The target is tRNA(adenine(34)) deaminase from Haloarcula vallismortis: MPMLDFDEFDHEAHMRRAFELAETAVDRGDRPFGSVLVRDDEVVMEASNRVLTESDVRRHPELHLAYRAKREFEPDERAEVAMYTSTEPCPMCAGGLRYAGLGRVVYSVSNDEVSDFSGHEEPVRSGDILDGITEVVGPICQEEGLAIHADFDW

The starting binder is a nanobody (VHH): QVQLVESGGGLVQAGGSLRLSCTASGYTVEDMIMAWYRQAPGKERELVAAIMRTGVAVYADSVKGRFTISRDNTKNTVSLQMDSLKPEDTAVYYCNAKLAYYSLGIVEQFWGQGTQVTVSS

Predicted complex (target, then binder):
Amino acid sequence: MPMLDFDEFDHEAHMRRAFELAETAVDRGDRPFGSVLVRDDEVVMEASNRVLTESDVRRHPELHLAYRAKREFEPDERAEVAMYTSTEPCPMCAGGLRYAGLGRVVYSVSNDEVSDFSGHEEPVRSGDILDGITEVVGPICQEEGLAIHADFDW
Amino acid sequence: QVQLVESGGGLVQAGGSLRLSCTASGYTVEDMIMAWYRQAPGKERELVAAIMRTGVAVYADSVKGRFTISRDNTKNTVSLQMDSLKPEDTAVYYCNAKLAYYSLGIVEQFWGQGTQVTVSS
Repeated sequence: MPMLDFDEFDHEAHMRRAFELAETAVDRGDRPFGSVLVRDDEVVMEASNRVLTESDVRRHPELHLAYRAKREFEPDERAEVAMYTSTEPCPMCAGGLRYAGLGRVVYSVSNDEVSDFSGHEEPVRSGDILDGITEVVGPICQEEGLAIHADFDW
Repeated sequence: QVQLVESGGGLVQAGGSLRLSCTASGYTVEDMIMAWYRQAPGKERELVAAIMRTGVAVYADSVKGRFTISRDNTKNTVSLQMDSLKPEDTAVYYCNAKLAYYSLGIVEQFWGQGTQVTVSS
């Protein structure tokens, strides 16, 4: 059965869904991070950040979705999945994604850019951790993603 | 310590324009996130526009297409050009700077004293 190539997906629509999830996290009392998994141009999983409200460092949406994807999809299926995430995965999440073997991760706001809001420097790039495993693409919808962080009271 | 001084506020008729200016001292605007916030009576302070260290600008939905933030590194200033003003834009406008201290994992914020913008209908 033919599937769409990743480049044929509606990247902006999927990223905007990730932004909605980031806003949902803020409304709940968490930091503004959201992610979706997309296969054949359809969203198959979603998560928003729940780290603060669940008191659980593992509840970054990227790591949560990497964990769920590994449980629910076979390796061949995961290779056909792209993640769209409002913020570039941190090293913890990129480590988890490395074992999930997704085909692509697409981000809006880089770790360098988030560092200017949080003060927390992140010199380790997700592309270095995921090299040879998952293609890392970004930024897309950068101004929209940055506006979420600029509007958030860090 | 960073100090921020705003100017350019005033009274203007709806549909008019104003240009706000914020001059920083004590640090370089290029190395900070510079922003304009506003606070209308009875409302919380809200972001209007920000300009990243990279020069990328972001705007609140309510002002997109009407307001433009810009930075002049030689004068160490950030400006907000406000066009097509509406009565709803009436507020005190504050200049804000965010300076990250990466080795400490903190961000320090600095605020101007504010400048009044009043848009009459």

The site is acidic and largely helical. The target's Phe117 and Leu146 offer a hydrophobic patch, with Asp116, Glu121, Glu143 and Asp151 among the charged residues around it. The nanobody meets this surface with all three CDR loops and with framework Leu47. Numbering runs sequentially along each chain and follows no antibody scheme. All structures and binding changes here come from a computational model judging predicted interfaces, and none is measured.

## Trial 1: Tyr102 to Arg

In the starting design, our first baseline, CDR3 Tyr102 lies against the target's Ser115 and Glu121 and hydrogen-bonds to Asp116. Summed up briefly, the prediction for Tyr102 to Arg is far worse. The model cannot place the variant reliably, so no contacts explain why a positive charge fares badly beside these acids. The baseline stands.

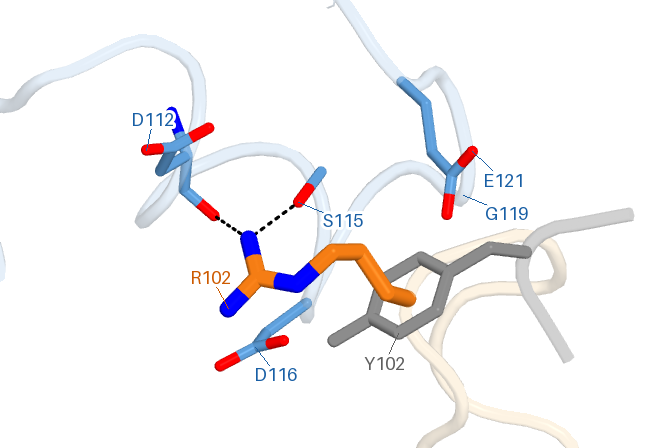
Tyr102 to Arg near target Asp112, Ser115, Asp116 and Glu121, with the old side chain gray, the new one orange and target residues blue. These views use one predicted model apiece and draw its polar contacts as dashes; the text goes by what most predictions agree on, which may be fewer bonds.

## Trial 2: Ile33 to Ser

Ile33 in CDR1 rests on the target's Asp116 and Phe117. The Ser variant, modelled in complex with the target, appears a far weaker binder and is dropped. Serine only grazes Asp116 and loses Phe117, which suggests that this position needs enough nonpolar bulk to reach the ring.

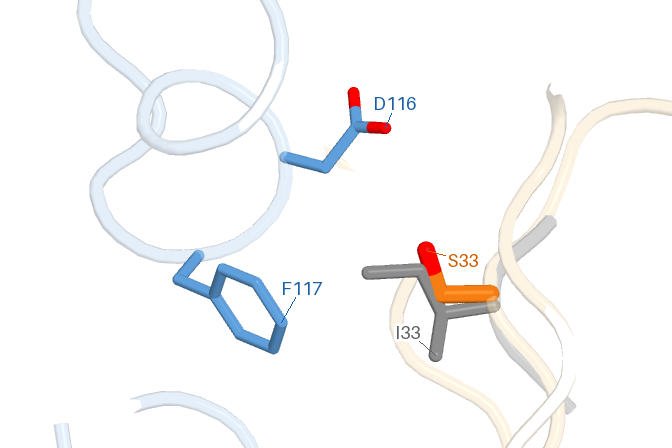
Ile33 to Ser beside target Asp116 and Phe117.

## Trial 3: Lys98 to Arg

Lys98 in CDR3 makes no lasting contact with the target. The computed binding call for Lys98 to Arg is essentially no change, so the baseline keeps lysine. Arginine does reach the target's Phe117, but that contact alone seems to add little.

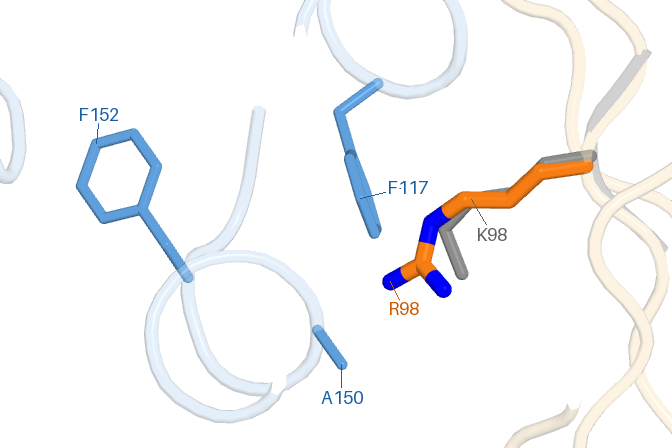
Lys98 to Arg with target Phe117, Ala150 and Phe152.

## Trial 4: Arg53 to Thr

Arg53 in CDR2 lies against the target's Asp116 and forms a salt bridge with it. Following its replacement by Thr, the complex shows severely impaired predicted binding, and arginine stays. No dependable pose emerges. Losing the charge pair is a plausible cause, since threonine is short and neutral.

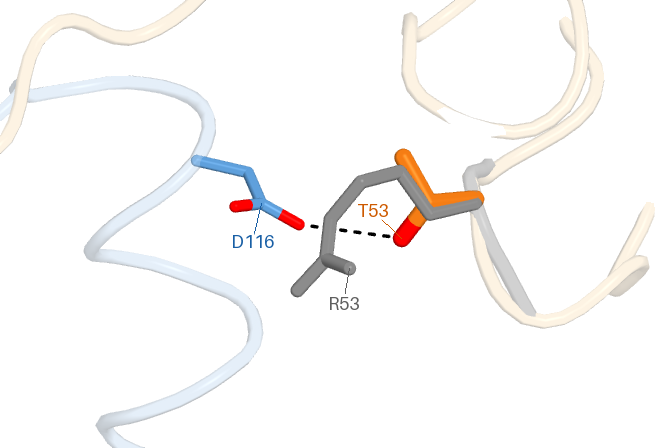
Arg53 to Thr beside target Asp116.

## Trial 5: Val107 to Leu

Val107 in CDR3 touches the target's Phe117 and Ser118. For Val107 to Leu, predicted binding is lower, and the baseline is unchanged. Leucine keeps Phe117 but loses Ser118, while the binder's Tyr37 gains a hydrogen bond to the backbone of target Ala150. Leucine branches farther from the backbone than valine and may fit this spot less well.

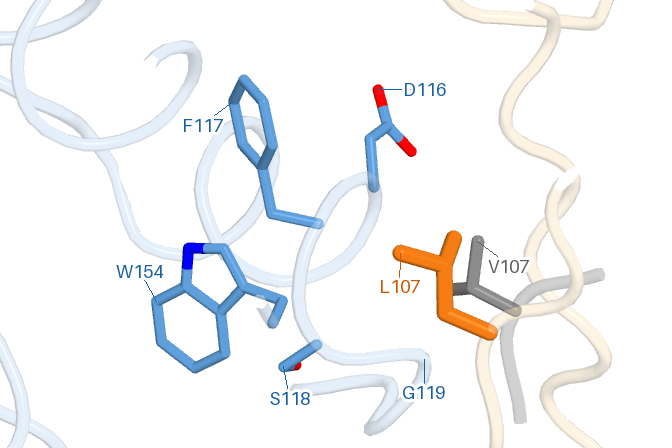
Val107 to Leu near target Phe117, Ser118 and Trp154.

## Trial 6: Lys98 to Arg and Tyr102 to Arg

Two earlier replacements return together, at Lys98, which has no stable partner, and Tyr102, which contacts target Ser115, Asp116 and Glu121. For the pair, the model expects binding to rise, and both enter the baseline.

Arg98 lies on the target's Phe117 and hydrogen-bonds to the Ala150 backbone. Arg102 keeps the Ser115 and Glu121 contacts, forms salt bridges with Asp112 and Asp116, and hydrogen-bonds to the Asp112 backbone. The binder's Ala100 also settles against Asp116. Neither replacement helps alone, so the gain belongs to the combination. Perhaps Arg98 holds CDR3 where Arg102 can reach the acids.

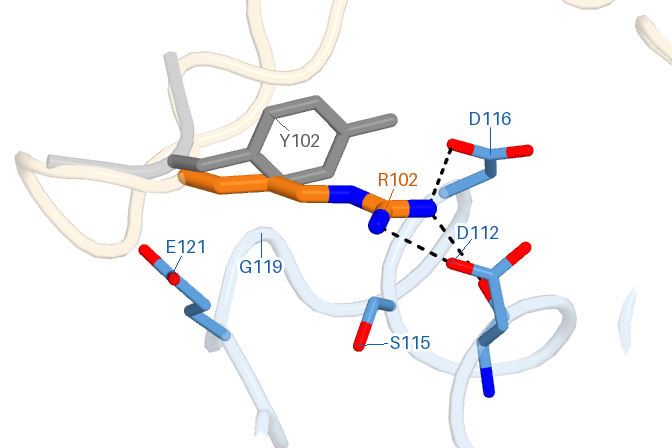
Tyr102 to Arg with target Asp112, Ser115, Asp116 and Glu121.

## Trial 7: Met52 to Ala and Ala100 to Asp

Met52 in CDR2 spans the target's Phe117 and Leu146, and Ala100 in CDR3 touches Asp116. In short, the prediction for these replacements is far worse, and neither is kept. The variant's placement is uncertain. Alanine would uncover the hydrophobic patch and aspartate would put like charges side by side, but their effects cannot be separated.

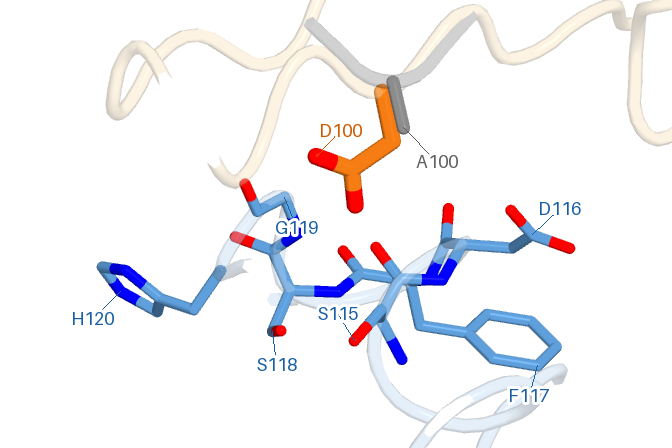
Ala100 to Asp, laid onto the earlier design's pose, near target Ser115, Asp116 and Phe117.

## Trial 8: Ala57 to Lys and Val107 to Trp

Ala57 in CDR2 just brushes the target's Glu143, while Val107 sits on Phe117 and Ser118. Modelled with the target, the double variant seems about as good a binder as the baseline and is not adopted. Lys57 still only brushes Glu143. Trp107 keeps Ser118 and trades Phe117 for the target's Trp154, and the hydrogen bond from binder Arg98 moves from the Ala150 backbone to that of Phe117. These exchanges may roughly cancel.

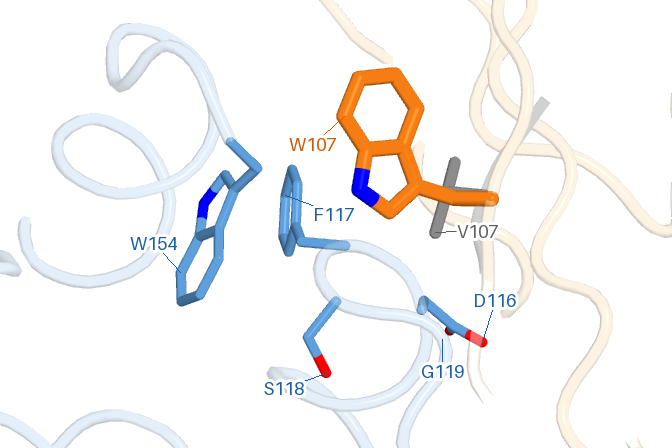
Val107 to Trp near target Phe117, Ser118 and Trp154.

## Trial 9: Val58 to Tyr

Val58 in CDR2 nestles against the target's helical Glu143, Leu146 and Ala147. The computed call for Val58 to Tyr is a large loss of binding, so valine remains. Tyrosine retains only Ala147. Its ring is probably too large to sit where valine does against the helix.

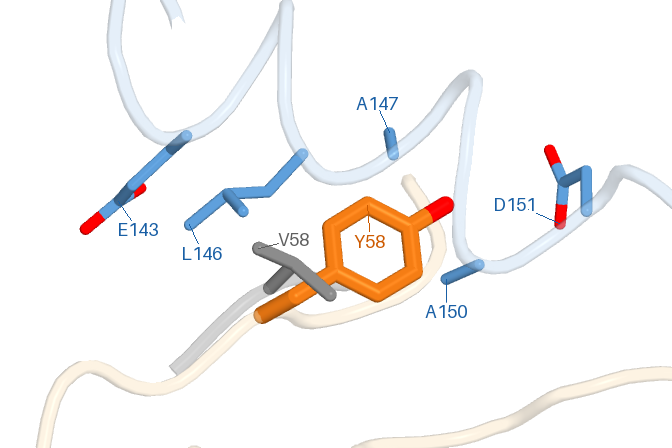
Val58 to Tyr with target Glu143, Leu146 and Ala147.

## Trial 10: Val56 to Ile

Val56 in CDR2 contacts the target's Leu146. Following Val56 to Ile, the complex shows improved predicted binding, and the variant becomes the baseline. Isoleucine holds Leu146 and also reaches target Gln142. The extra carbon likely extends the packing while preserving valine's branching near the backbone.

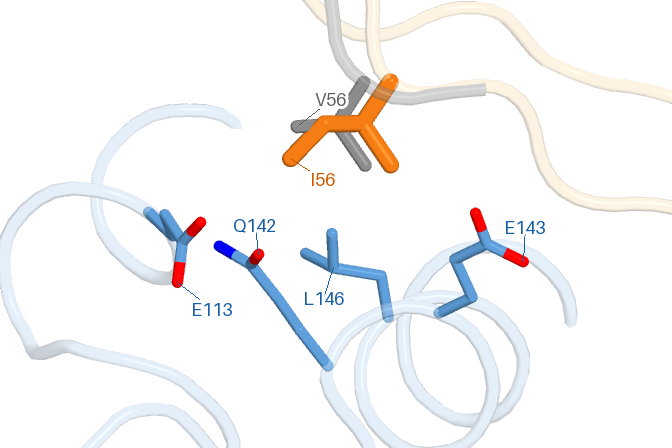
Val56 to Ile near target Gln142, Glu143 and Leu146.

## Trial 11: Arg102 to Asn

The binder's Arg102 pairs with target Asp112 and Asp116 and lies along Ser115 and Glu121. For Arg102 to Asn, modelled binding is much lower, and arginine is retained. Asparagine keeps only Glu121, and binder Ile56 loses target Gln142. A short, neutral amide apparently cannot stand in for arginine's reach and charge.

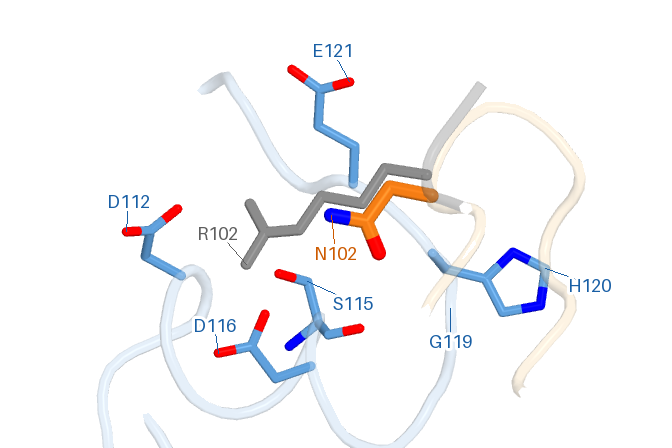
Arg102 to Asn with target Asp112, Ser115, Asp116 and Glu121.

## Trial 12: Ala100 to Ser

The binder's Ala100 rests against target Asp116. For Ala100 to Ser, the model expects binding to hold, and the baseline keeps alanine. Serine preserves the contact and adds a hydrogen bond to the backbone of target Ser115. That bond may only repay the cost of taking the hydroxyl out of water.

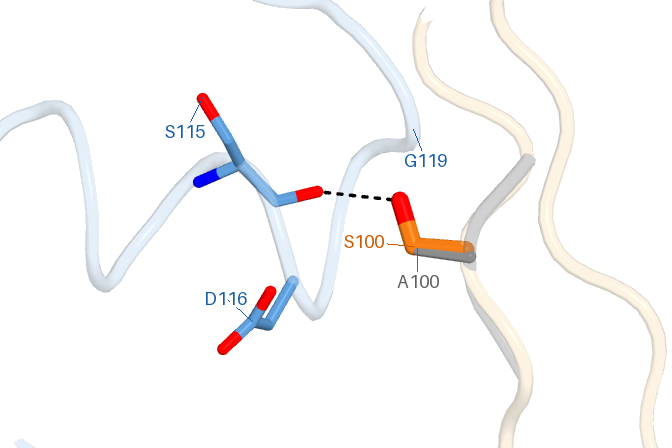
Ala100 to Ser beside target Ser115, Asp116 and Gly119.

## Trial 13: Gln109 to Arg

Gln109 in CDR3 has no consistent partner on the target. In a word, the prediction for Gln109 to Arg is better, and the replacement joins the baseline. Arg109 forms a salt bridge with target Asp153, and binder Arg98 now also presses against Ala150. The longer, positive side chain seems to recruit an unused acid without disturbing the existing interface.

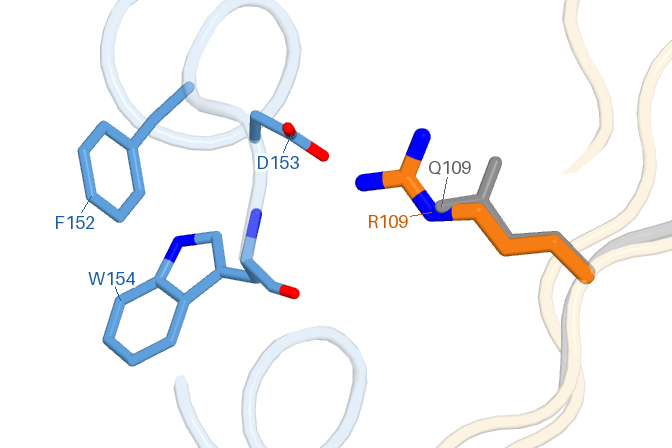
Gln109 to Arg with target Phe152, Asp153 and Trp154.

## Trial 14: Met52 to Phe and Ile106 to His

The binder's Met52 covers target Phe117 and Leu146, while Ile106 in CDR3 hardly meets Gly119. The double variant, as modelled, looks a weaker binder and is set aside. Phe52 keeps both partners and adds target Ala150, His106 skims Ser118 and Gly119, and binder Leu47 loses target Asp151. The rigid ring might shift neighbouring packing, but either replacement could be responsible.

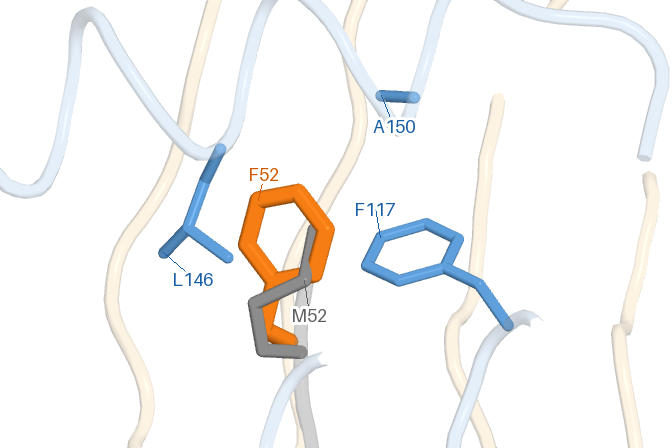
Met52 to Phe with target Phe117, Leu146 and Ala150.

## Trial 15: Ile33 to Lys and Met52 to Asp

The binder's Ile33 and Met52 share target Phe117, and also touch Asp116 and Leu146 respectively. The predicted binding call for these replacements is a heavy loss, leaving the baseline as it is. The model finds no convincing arrangement for the complex. Burying charges against the hydrophobic patch is a likely cost, though neither replacement is tested alone.

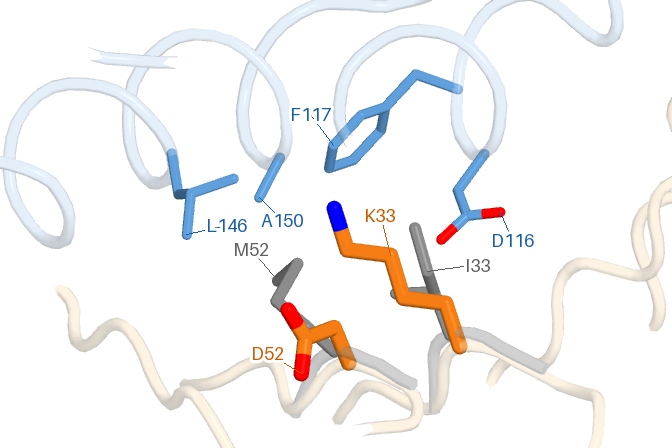
Ile33 to Lys and Met52 to Asp, laid onto the earlier design's pose, with target Asp116, Phe117, Leu146 and Ala150.

## Trial 16: Ile33 to Val and Arg102 to Asn

The binder's Ile33 contacts target Asp116 and Phe117, and in this baseline Arg102 forms salt bridges with Asp112, Asp116 and Glu121. Following both replacements, computed binding is greatly impaired, and neither is carried forward. Val33 loses Phe117, Asn102 only grazes Gly119 and Glu121, and binder Arg98 loses its packing against Ala150. Asn102 is already very costly alone in trial 11, so valine's share is unclear.

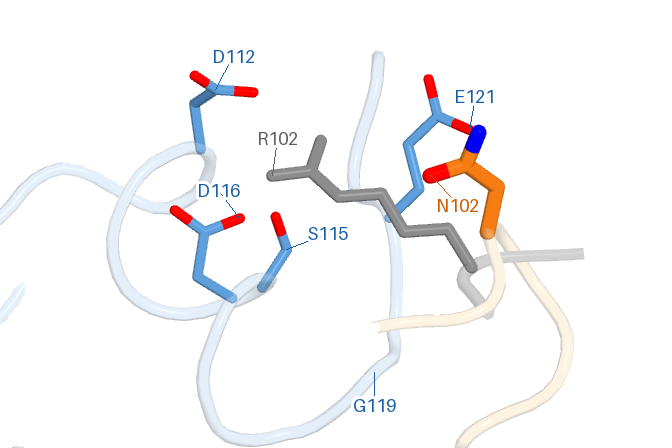
Arg102 to Asn near target Asp112, Asp116, Gly119 and Glu121.

## The resulting design and what the target wants

The best design carries Val56 to Ile, Lys98 to Arg, Tyr102 to Arg and Gln109 to Arg. It is predicted to bind far better than the start, with a confidently modelled interface.

Its sequence is: QVQLVESGGGLVQAGGSLRLSCTASGYTVEDMIMAWYRQAPGKERELVAAIMRTGIAVYADSVKGRFTISRDNTKNTVSLQMDSLKPEDTAVYYCNARLAYRSLGIVERFWGQGTQVTVSS

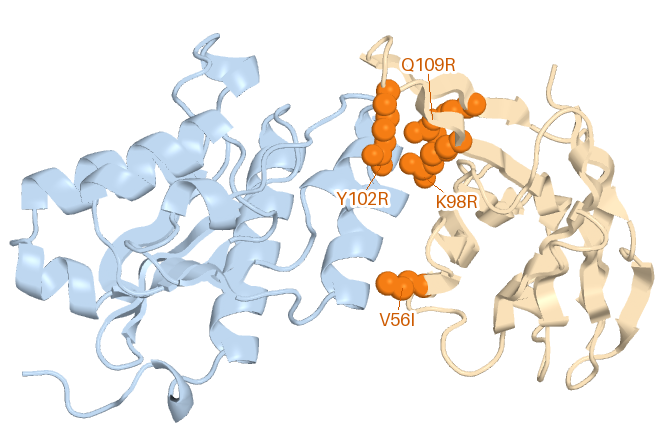
The final complex, with the target pale blue, the binder pale orange and side chains that differ from the start as orange spheres.

The predictions favor a closely fitted nonpolar centre over the target's Phe117 and Leu146, supplied by the binder's Ile33, Met52, Ile56, Val58 and Val107, with Leu47 against target Ala150 and Asp151. Around it they favor long, positive side chains: Arg53 and Arg102 at target Asp112 and Asp116, and Arg109 at Asp153. Arg98 and Arg102 are best kept together, since their predicted benefit appears only as a pair. Binder position 100 accepts a small, neutral alanine or serine.

The predictions argue against serine at binder position 33, short neutral residues at 53 or 102, tyrosine at 58 and leucine at 107. Charges at 33 or 52, alanine or phenylalanine at 52, and aspartate at 100 also look unfavorable, although that evidence comes only from paired replacements. The replacements that improve predicted binding all add contacts while keeping hold of the target residues already engaged.